The target is an ATP-cone domain-containing protein from unclassified bacteria.

Target sequence: MPSVVTKRYNPQKRQNLTEEFQEEKLKNSIKAAALQAGRDEETVFSLVEDVAGFVIEHLGDREEVDSQEIRELVLGYLKENYPDVYQAWVEYDKTVKGRED

Starting binder: MSLAEKIKEIIKERYDNSKSPEEKEFYKRQLKILNAFKDDELSNELLLRIVIMAKIKASKLLASGKISEKTYKTLKKFYDELKDLVEDNN

This is the structural model for those sequences.
């Protein structure tokens, strides 16, 4: 993966946070959602590569991307191609948002 | 001992000591999920994600009638404790 950074707004600090895009972190998040959706480890490997590959291809030559755009790419692809995994991801996001003070 | 190893040991102990087939199946599946990652891949952030997803899975199993309310209450209490453990270890 080329040197793409993600940008995310932190309201507590009133500033954007940036960090290097990490392909492995993305893959592990997809993997966790797919396993929790009930897929076995063998099918999960190819699914993770498929979703991550789609995201990386759409990032292209960009040097910076909003983390929301990465999230939207992942969710859109999962919704179209792996709806069980999509549901697991969305339910996690909803639960995490519900915990925010 | 890493937080990942500690979490796996706690779940394994619950699996070994449970007399509920529904609980044992849930713990077994969650251990399989954790063991699908290398220990150095299991950051505190990923562990927290997995623990939260497990709570959600238990809720869905209850809603679909696949586990009893008693089993759900046990799992929810246990995974709430795991979540606190991961968050306290940041």
């Amino acid at each position: 993966m080329p040197s793409v950074v993600t940008k995310r707004y932190n309201p507590q600090k009133r500033q954007n946070l940036t960090e290097e895009f990490q392909e492995e972190k993305l893959k592990n998040s997809i993997k966790a959602a797919a396993l929790q959706a009930g897929r076995d480890e063998e099918t999960v490997f190819s699914l993770v590569e498929d979703v991550a590959g789609f995201v990386i291809e759409h990032l292209g030559d960009r040097e910076e991307v909003d983390s929301q755009e990465i999230r939207e790419l992942v969710l859109g692809y999962l919704k179209e191609n792996y709806p069980d995994v999509y549901q697991a991801w969305v339910e996690y996001d909803k639960t995490v948002k519900g915990r925010e003070d | 001992m890493s937080l990942a190893e500690k979490i796996k040991e706690i779940i394994k102990e619950r699996y070994d000591n449970s007399k509920s087939p529904e609980e044992k199946e849930f713990y077994k599946r969650q251990l399989k999920i954790l063991n699908a990652f290398k220990d150095d891949e299991l950051s505190n952030e990923l562990l927290l994600r997995i623990v939260i997803m497990a709570k959600i899975k238990a809720s869905k199993l209850l809603a679909s009638g696949k586990i009893s309310e008693k089993t759900y209450k046990t799992l929810k209490k246990f995974y709430d404790e795991l979540k606190d453990l991961v968050e306290d270890n940041n």

Nothing here is measured: all structures and effects on binding are computational predictions.

With the starting binder as the reference, what does F37D do in the loop after helix 2?

Result: It is predicted to diminish binding sharply. The binder's Phe37 rests against the target's Asn28, Lys31, Ala32 and Leu35, whereas the Asp37 design cannot be placed reliably on the target. A short, charged side chain is probably a poor substitute for a ring covering this largely nonpolar patch.

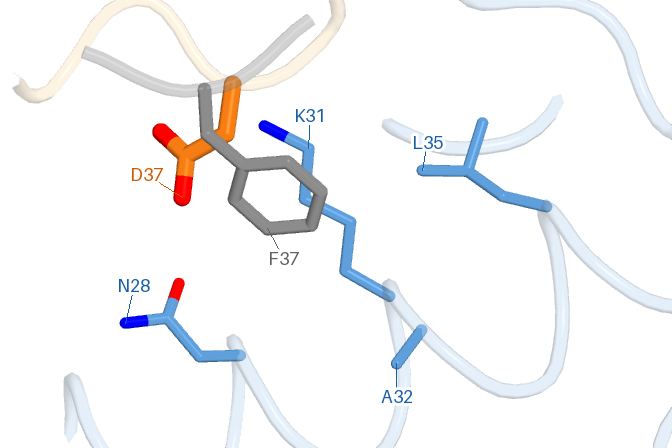
F37D, with the old side chain in gray, the new one in orange, and target residues Asn28, Lys31, Ala32 and Leu35 in blue. Only one of the repeated predictions is pictured each time, with dashes for its possible hydrogen bonds; the text counts only contacts that most of the models share.

How does E41D, which shortens an acidic side chain in the same loop, compare?

Result: Predicted binding is essentially unchanged, and the reference stays. Both Glu41 and Asp41 sit near the target's Glu24, so removing one methylene group still leaves two negative charges close together.

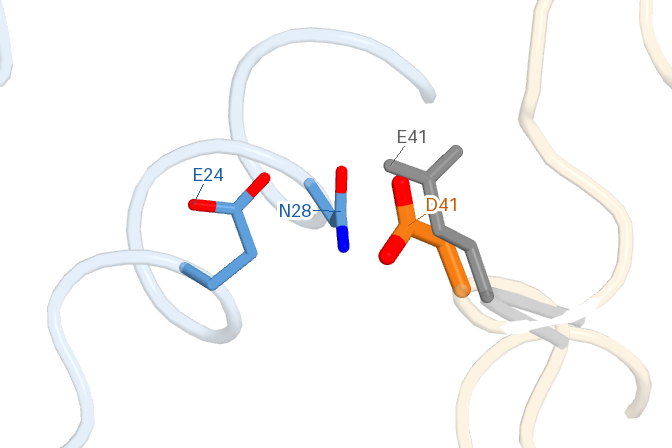
E41D beside target residues Glu24 and Asn28.

What follows from reversing a charge on helix 4 with E87K?

Result: Binding is predicted to stay about the same, and the mutation is not kept. Neither Glu87 nor Lys87 makes a lasting contact with the target, which likely explains the indifference to charge.

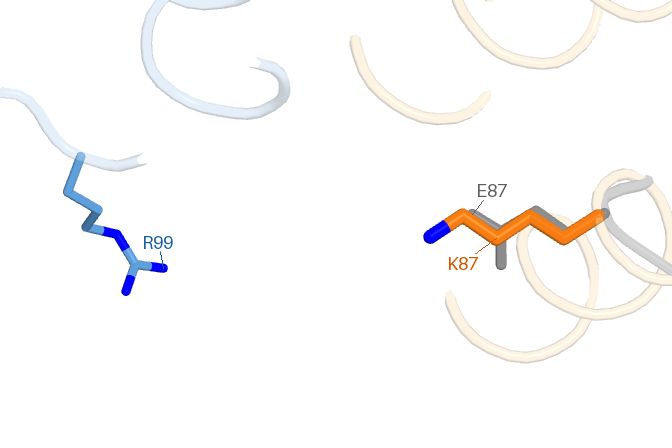
E87K with the target's Arg99.

Back in the loop, how does the neutral amide of F37N fare?

Result: This mutation is predicted to diminish binding greatly. The ring that lay across target residues Asn28, Lys31, Ala32 and Leu35 is gone, and no dependable complex emerges. Since asparagine is uncharged, the trouble with F37D probably goes beyond charge to the loss of nonpolar bulk.

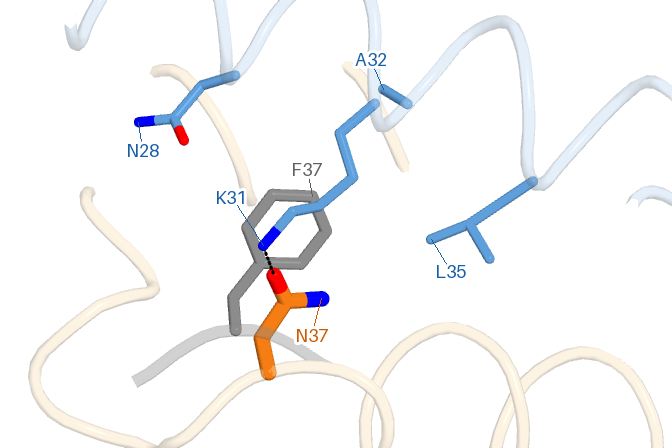
F37N among the target's Asn28, Lys31, Ala32 and Leu35.

What if the loop and its flanking helices change together, in A36Y+F37M+E45M?

Result: The combination is predicted to diminish binding severely. In the reference, Ala36 makes a backbone hydrogen bond with the target's Lys31 and touches the target's Glu41, Phe37 covers its patch, and Glu45 forms a salt bridge with the target's Lys25. The new design has no trustworthy bound arrangement. Crowding by tyrosine, the missing ring at 37 and the lost charge could each contribute.

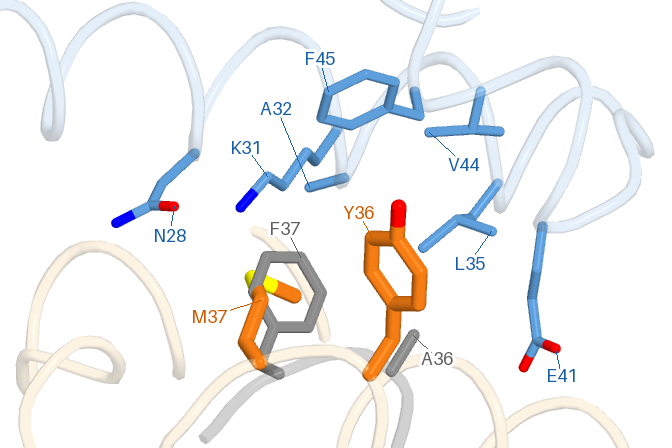
A36Y+F37M near target residues including Lys31, Leu35, Glu41 and Phe45.

How does the target respond to L46R, early in the binder's helix 3?

Result: Predicted binding is greatly diminished. Arg46 touches the target's Asn28, as Leu46 does, but other contacts give way. The binder loses Gln30's hydrogen bond to Gln36, Ala36's contact with the target's Glu41, and Glu45's salt bridge to Lys25. Accommodating a long, charged side chain may disturb the wider fit.

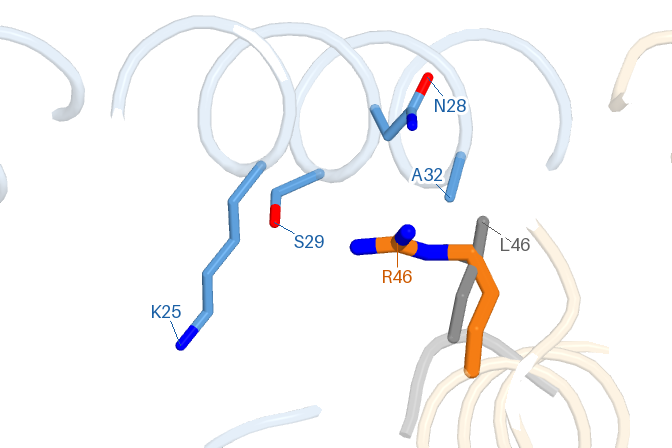
L46R with target residues Lys25, Asn28, Ala32 and Ser29.

What comes of F37Q+R49I+M53L, one mutation in the loop and two in helix 3?

Result: Together they are predicted to diminish binding by a wide margin. In the reference, Arg49 lies against the target's Ser29 and Tyr92, and Met53 against its Ala32, Ala33, Gln36 and Tyr92. The new design's placement is too uncertain to read contacts from. Another polar replacement for Phe37 is a plausible cause, but this design cannot separate the three effects.

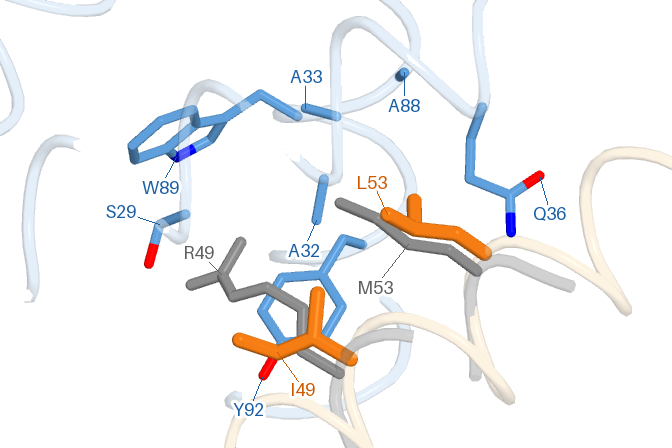
R49I+M53L facing the target's Ser29, Ala32, Gln36 and Tyr92.

Where does Q30G+I33Y+R49D, spanning helices 2 and 3, lead?

Result: Binding is predicted to diminish steeply, and the binder shifts on the target. Gly30 cannot make Gln30's hydrogen bond to the target's Gln36. Ile33 touches target residues Leu35 and Gln36, while Tyr33 keeps Leu35 and hydrogen bonds to the Ala32 backbone. Asp49 pairs with the target's Lys13 and hydrogen bonds to its Tyr92.

Although the binder's Glu41 gains contacts with Asn28 and Lys31, its Phe37 and Leu46 leave Asn28 and its Ile52 leaves Tyr92. The new polar links apparently do not repay the lost packing.

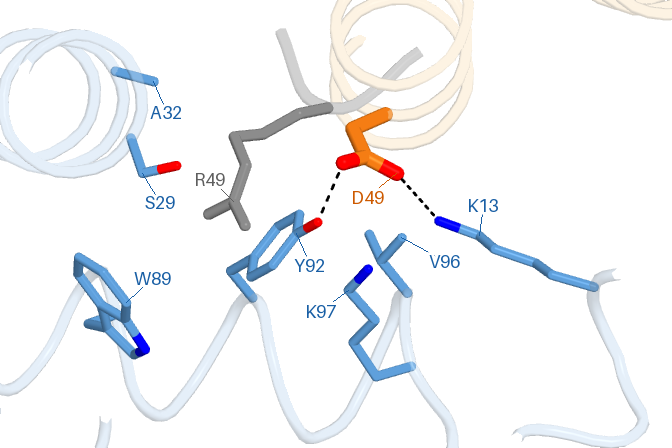
R49D with target residues including Lys13, Ser29, Trp89 and Tyr92.

What happens when I52S puts a small polar residue in the middle of helix 3?

Result: The mutation is predicted to diminish binding. Ile52 spans the target's Tyr92 and Thr95, but Ser52 reaches only Tyr92. The binder's Lys60 also stops packing against Glu91, though its Ile50 now meets Ala32. Serine probably covers too little of this surface.

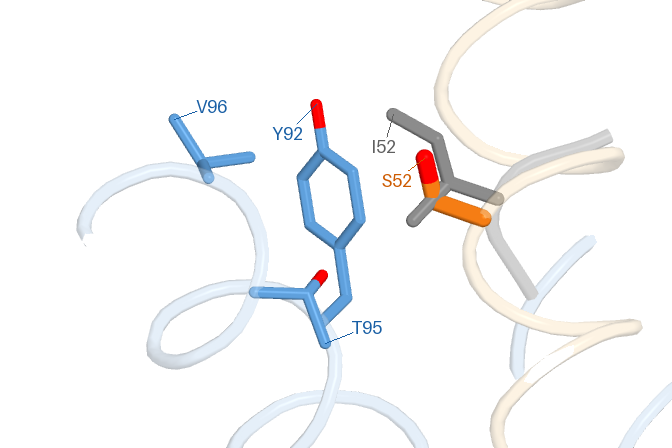
I52S beside the target's Tyr92, Thr95 and Val96.

And I50K, which adds a positive charge to the same helix?

Result: Predicted binding diminishes drastically, with no reliable docking. Ile50 only grazes the target's Ala32 and Gln36, so its direct contacts do not explain so large an effect. Lysine may bring a charge into a sheltered spot or upset the binder's own packing.

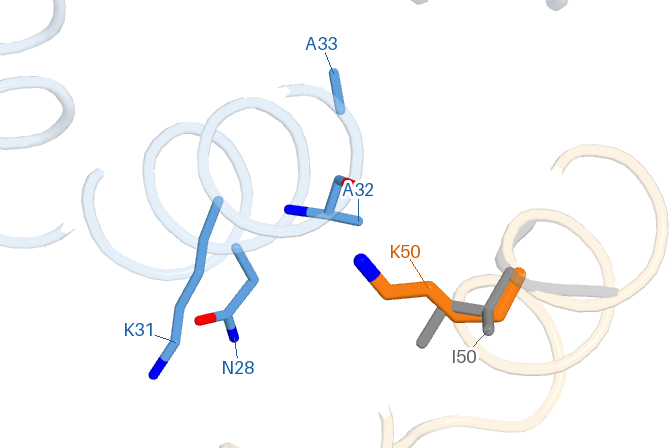
I50K, overlaid on the reference's pose, with target residues Asn28, Lys31, Ala32 and Ala33.

How does the same exchange play out on helix 2, as I33K?

Result: It is predicted to diminish binding, though less severely. Lys33 keeps isoleucine's contact with the target's Leu35 but loses Gln36. The binder's Gln30 also releases Gln36, and its Ile56 and Lys60 stop packing against Glu91, while Met53 gains a backbone hydrogen bond with Gln36. Compact isoleucine seems to seat the helix better than flexible lysine.

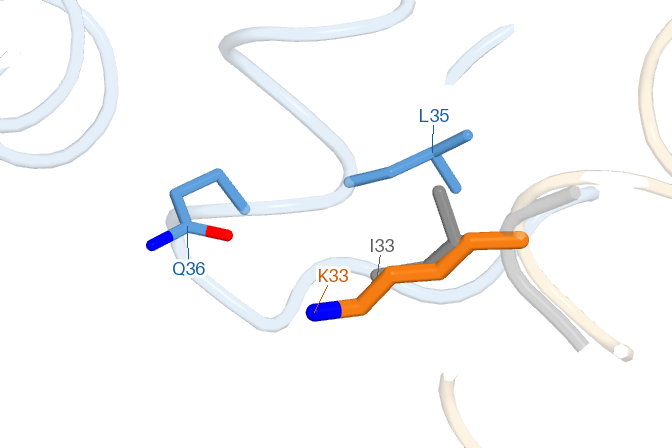
I33K next to the target's Leu35 and Gln36.

What is the effect of F37V+R49A+I52Q, which shrinks two side chains and makes a third polar?

Result: This set is predicted to diminish binding, so the starting binder remains the reference. Each position covers less of the target: Val37 retains only Asn28, Ala49 only Tyr92, and Gln52 only Thr95. New contacts from the binder's Glu41 to Asn28 and Ile50 to Ala32 seem insufficient to compensate. The complex is still recognizable, perhaps partly because valine keeps position 37 nonpolar.

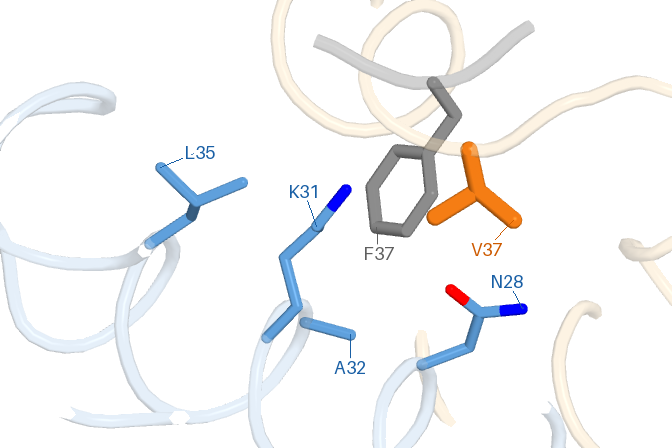
F37V with target residues Asn28, Lys31, Ala32 and Leu35.

What does M53L do by itself in helix 3?

Result: It is predicted to boost binding, and this design becomes the reference. Leu53 keeps methionine's contacts with the target's Ala32, Gln36 and Tyr92, and trades Ala33 for Ala88. The binder's Arg29 gains hydrogen bonds to the target backbone at Leu35 and Arg39, although Lys60 no longer packs against Glu91.

Leucine is less flexible than methionine and may settle more readily between the target's helices. In hindsight, the outcome of F37Q+R49I+M53L probably comes from one or both of the other mutations.

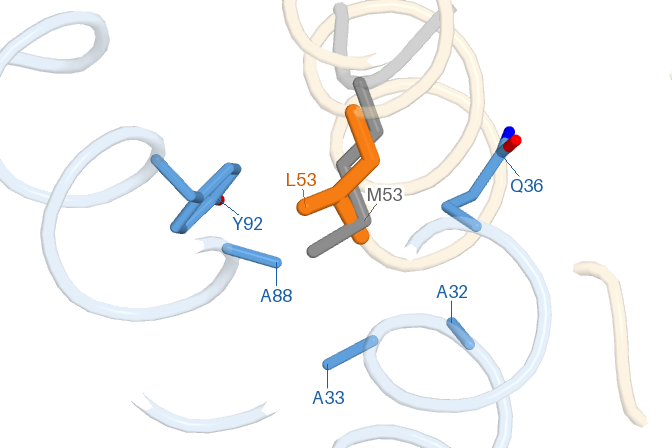
M53L among the target's Ala32, Ala33, Gln36, Ala88 and Tyr92.

What if that leucine becomes its isomer, through L53I?

Result: Binding is predicted to diminish sharply. Ile53 still touches target residues Ala32, Gln36 and Tyr92 but misses Ala88, and Arg29's hydrogen bonds to the target backbone disappear. Isoleucine branches closer to the main chain, which suggests that shape matters here as well as hydrophobicity.

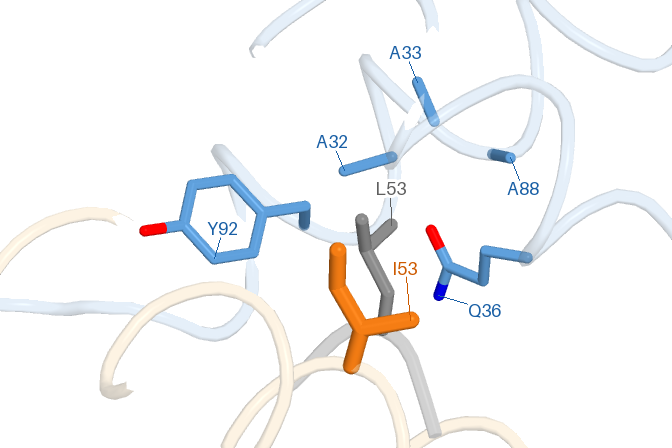
L53I with target residues Ala32, Gln36, Ala88 and Tyr92.

With Leu53 retained, how does F37D+E41A+E45L fare around the loop?

Result: The trio is predicted to diminish binding heavily, and no credible complex is found. Ala41 removes a negative charge near the target's Glu24, but Leu45 cannot form the salt bridge to Lys25, and Asp37 gives up the ring's packing. Given its earlier effect alone, F37D could be enough to account for this.

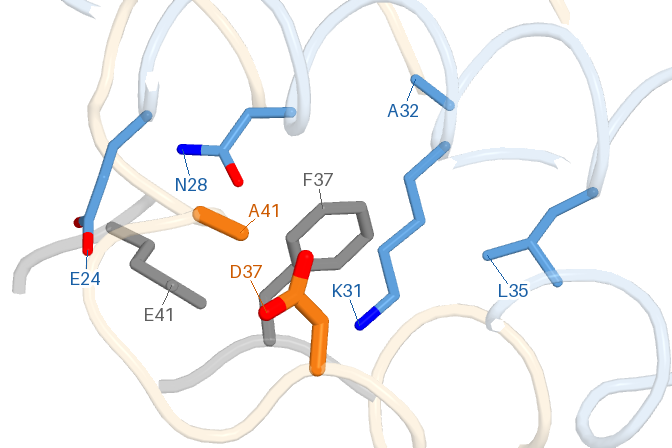
F37D+E41A near the target's Glu24, Asn28, Lys31 and Leu35.

What about Q30R+F37Y+A54D, spread over helix 2, the loop and helix 3?

Result: Predicted binding is strongly diminished. Tyr37 still lies against the target's Asn28 and Lys31 and hydrogen bonds to the backbone of Asn28 and Ala32, but it lacks phenylalanine's packing against Ala32 and Leu35. Arg30 loses the hydrogen bond to the target's Gln36, while Asp54 makes one where alanine hardly reached.

The binder's Arg29 also loses its hold on the target backbone, and Ile33 leaves Gln36. Burying polar groups may cost more than the new bonds return, though no single mutation can be blamed.

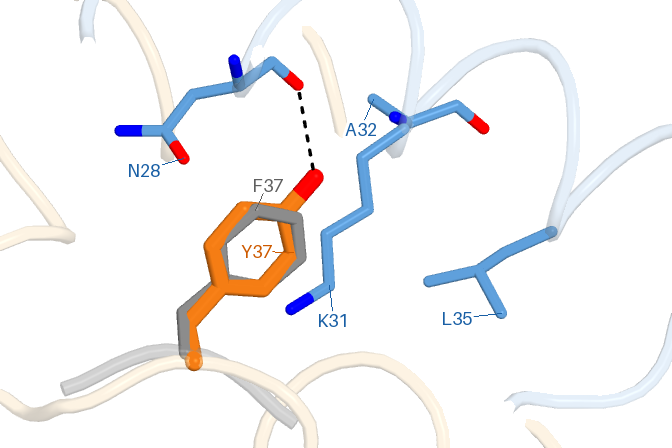
F37Y beside target residues Asn28, Lys31, Ala32 and Leu35.

How does A36W+F37L+R49Y, which removes the loop's ring and adds aromatics on both helices, turn out?

Result: These mutations are predicted to diminish binding greatly, leaving the binder's position uncertain. Tryptophan may be too large for Ala36's place beside the target's Lys31, and leucine may not cover Phe37's patch. Whether Tyr49 could take over arginine's contacts with the target's Ser29 and Tyr92 remains open.

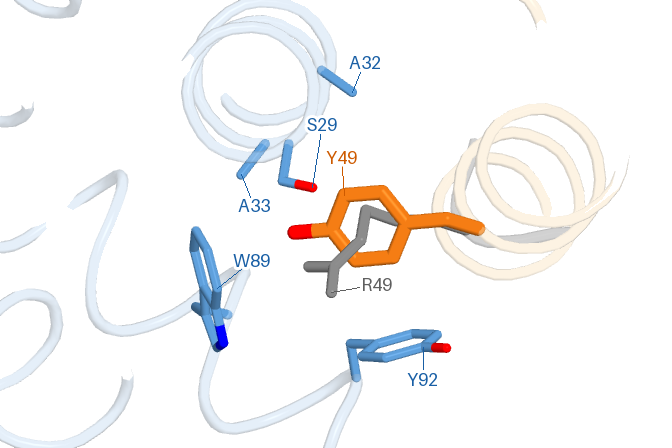
R49Y with the target's Ser29, Ala32, Ala33, Trp89 and Tyr92.

What does K32R+R49F+S59R bring to helices 2 and 3?

Result: It is predicted to boost binding, and all three mutations join M53L in the reference. Phe49 keeps arginine's contacts with the target's Ser29 and Tyr92 and adds Ala32, Ala33 and Trp89, a largely nonpolar pocket suited to a ring. Arg59 forms a salt bridge with the target's Glu91, where Ser59 had no stable contact. Lys32 only brushes the target's Glu41, and Arg32 has no regular partner.

Nearby, the binder's Glu41 gains Asn28 and Ile50 gains Ala32, while Phe37 gives up Leu35 and Leu53 gives up Ala32 and Tyr92. The filled pocket and the salt bridge are both plausible contributors, but neither is tested alone.

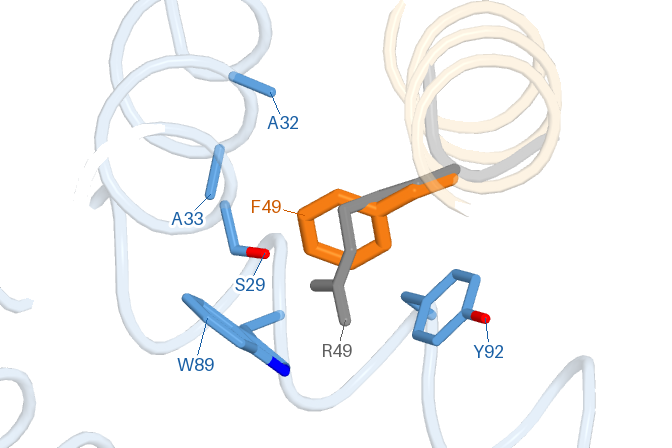
R49F among target residues Ser29, Ala32, Ala33, Trp89 and Tyr92.

How does L46E+K57R+D80S, on helices 3 and 4, compare with this reference?

Result: Binding is predicted to diminish by a large margin, and the mutations are dropped. Glu46 keeps leucine's contact with the target's Asn28, adds a hydrogen bond to it and touches Lys25. Arg57 leans on the target's Gln36, which Lys57 only skims, and position 80 has no consistent contact either way.

The binder's Arg29 swaps its bond to the Arg39 backbone for one to Gln36, and Ile50 loses a backbone hydrogen bond with Gln36. As with L46R, a charge at 46 may disturb the fit, but the contacts do not clearly explain the size of the loss.

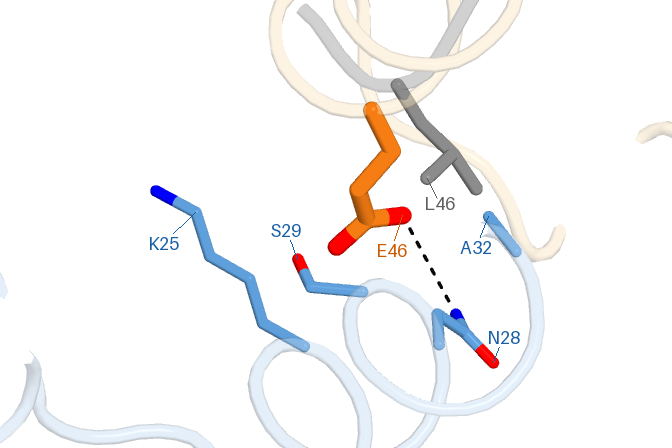
L46E next to the target's Lys25, Asn28, Ser29 and Ala32.

The best design overall carries K32R+R49F+M53L+S59R. It has a confidently modelled interface, and its mutations together are predicted to boost binding greatly over the start.

Final binder: MSLAEKIKEIIKERYDNSKSPEEKEFYKRQLRILNAFKDDELSNELLLFIVILAKIKARKLLASGKISEKTYKTLKKFYDELKDLVEDNN

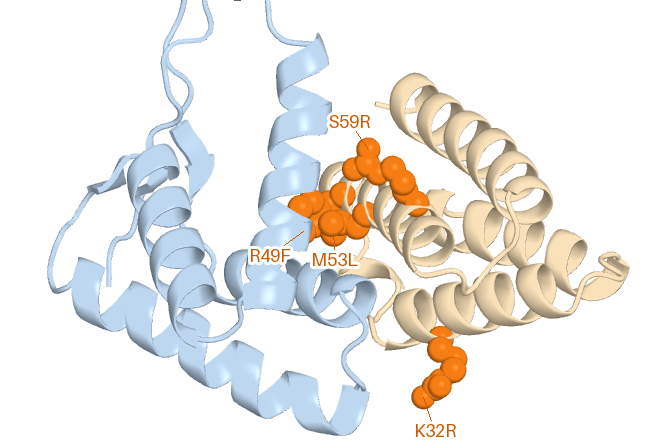
The whole final complex, with the target in pale blue, the binder in pale orange and the side chains that differ from the start as orange spheres.

Against this target, the predictions favor a closely fitted nonpolar core. On the binder, that means Phe37 over the target's Asn28, Lys31 and Ala32, Phe49 in the pocket by Trp89 and Tyr92, and Leu53, in preference to methionine or isoleucine, reaching Ala88. Aliphatic side chains at Ile33, Leu46, Ile50, Ile52 and Ile56 complete the surface.

Around that core, the favored design places polar partners: Arg29 for the target backbone at Leu35 and Arg39, Gln30 for Gln36, Glu45 for Lys25 and Arg59 for Glu91, with small Ala36 making a backbone hydrogen bond to Lys31. E41D and E87K make little predicted difference. The predictions argue against replacing Phe37, putting charges at 33, 46 or 50, making position 52 polar, or giving up nonpolar packing in exchange for extra hydrogen bonds.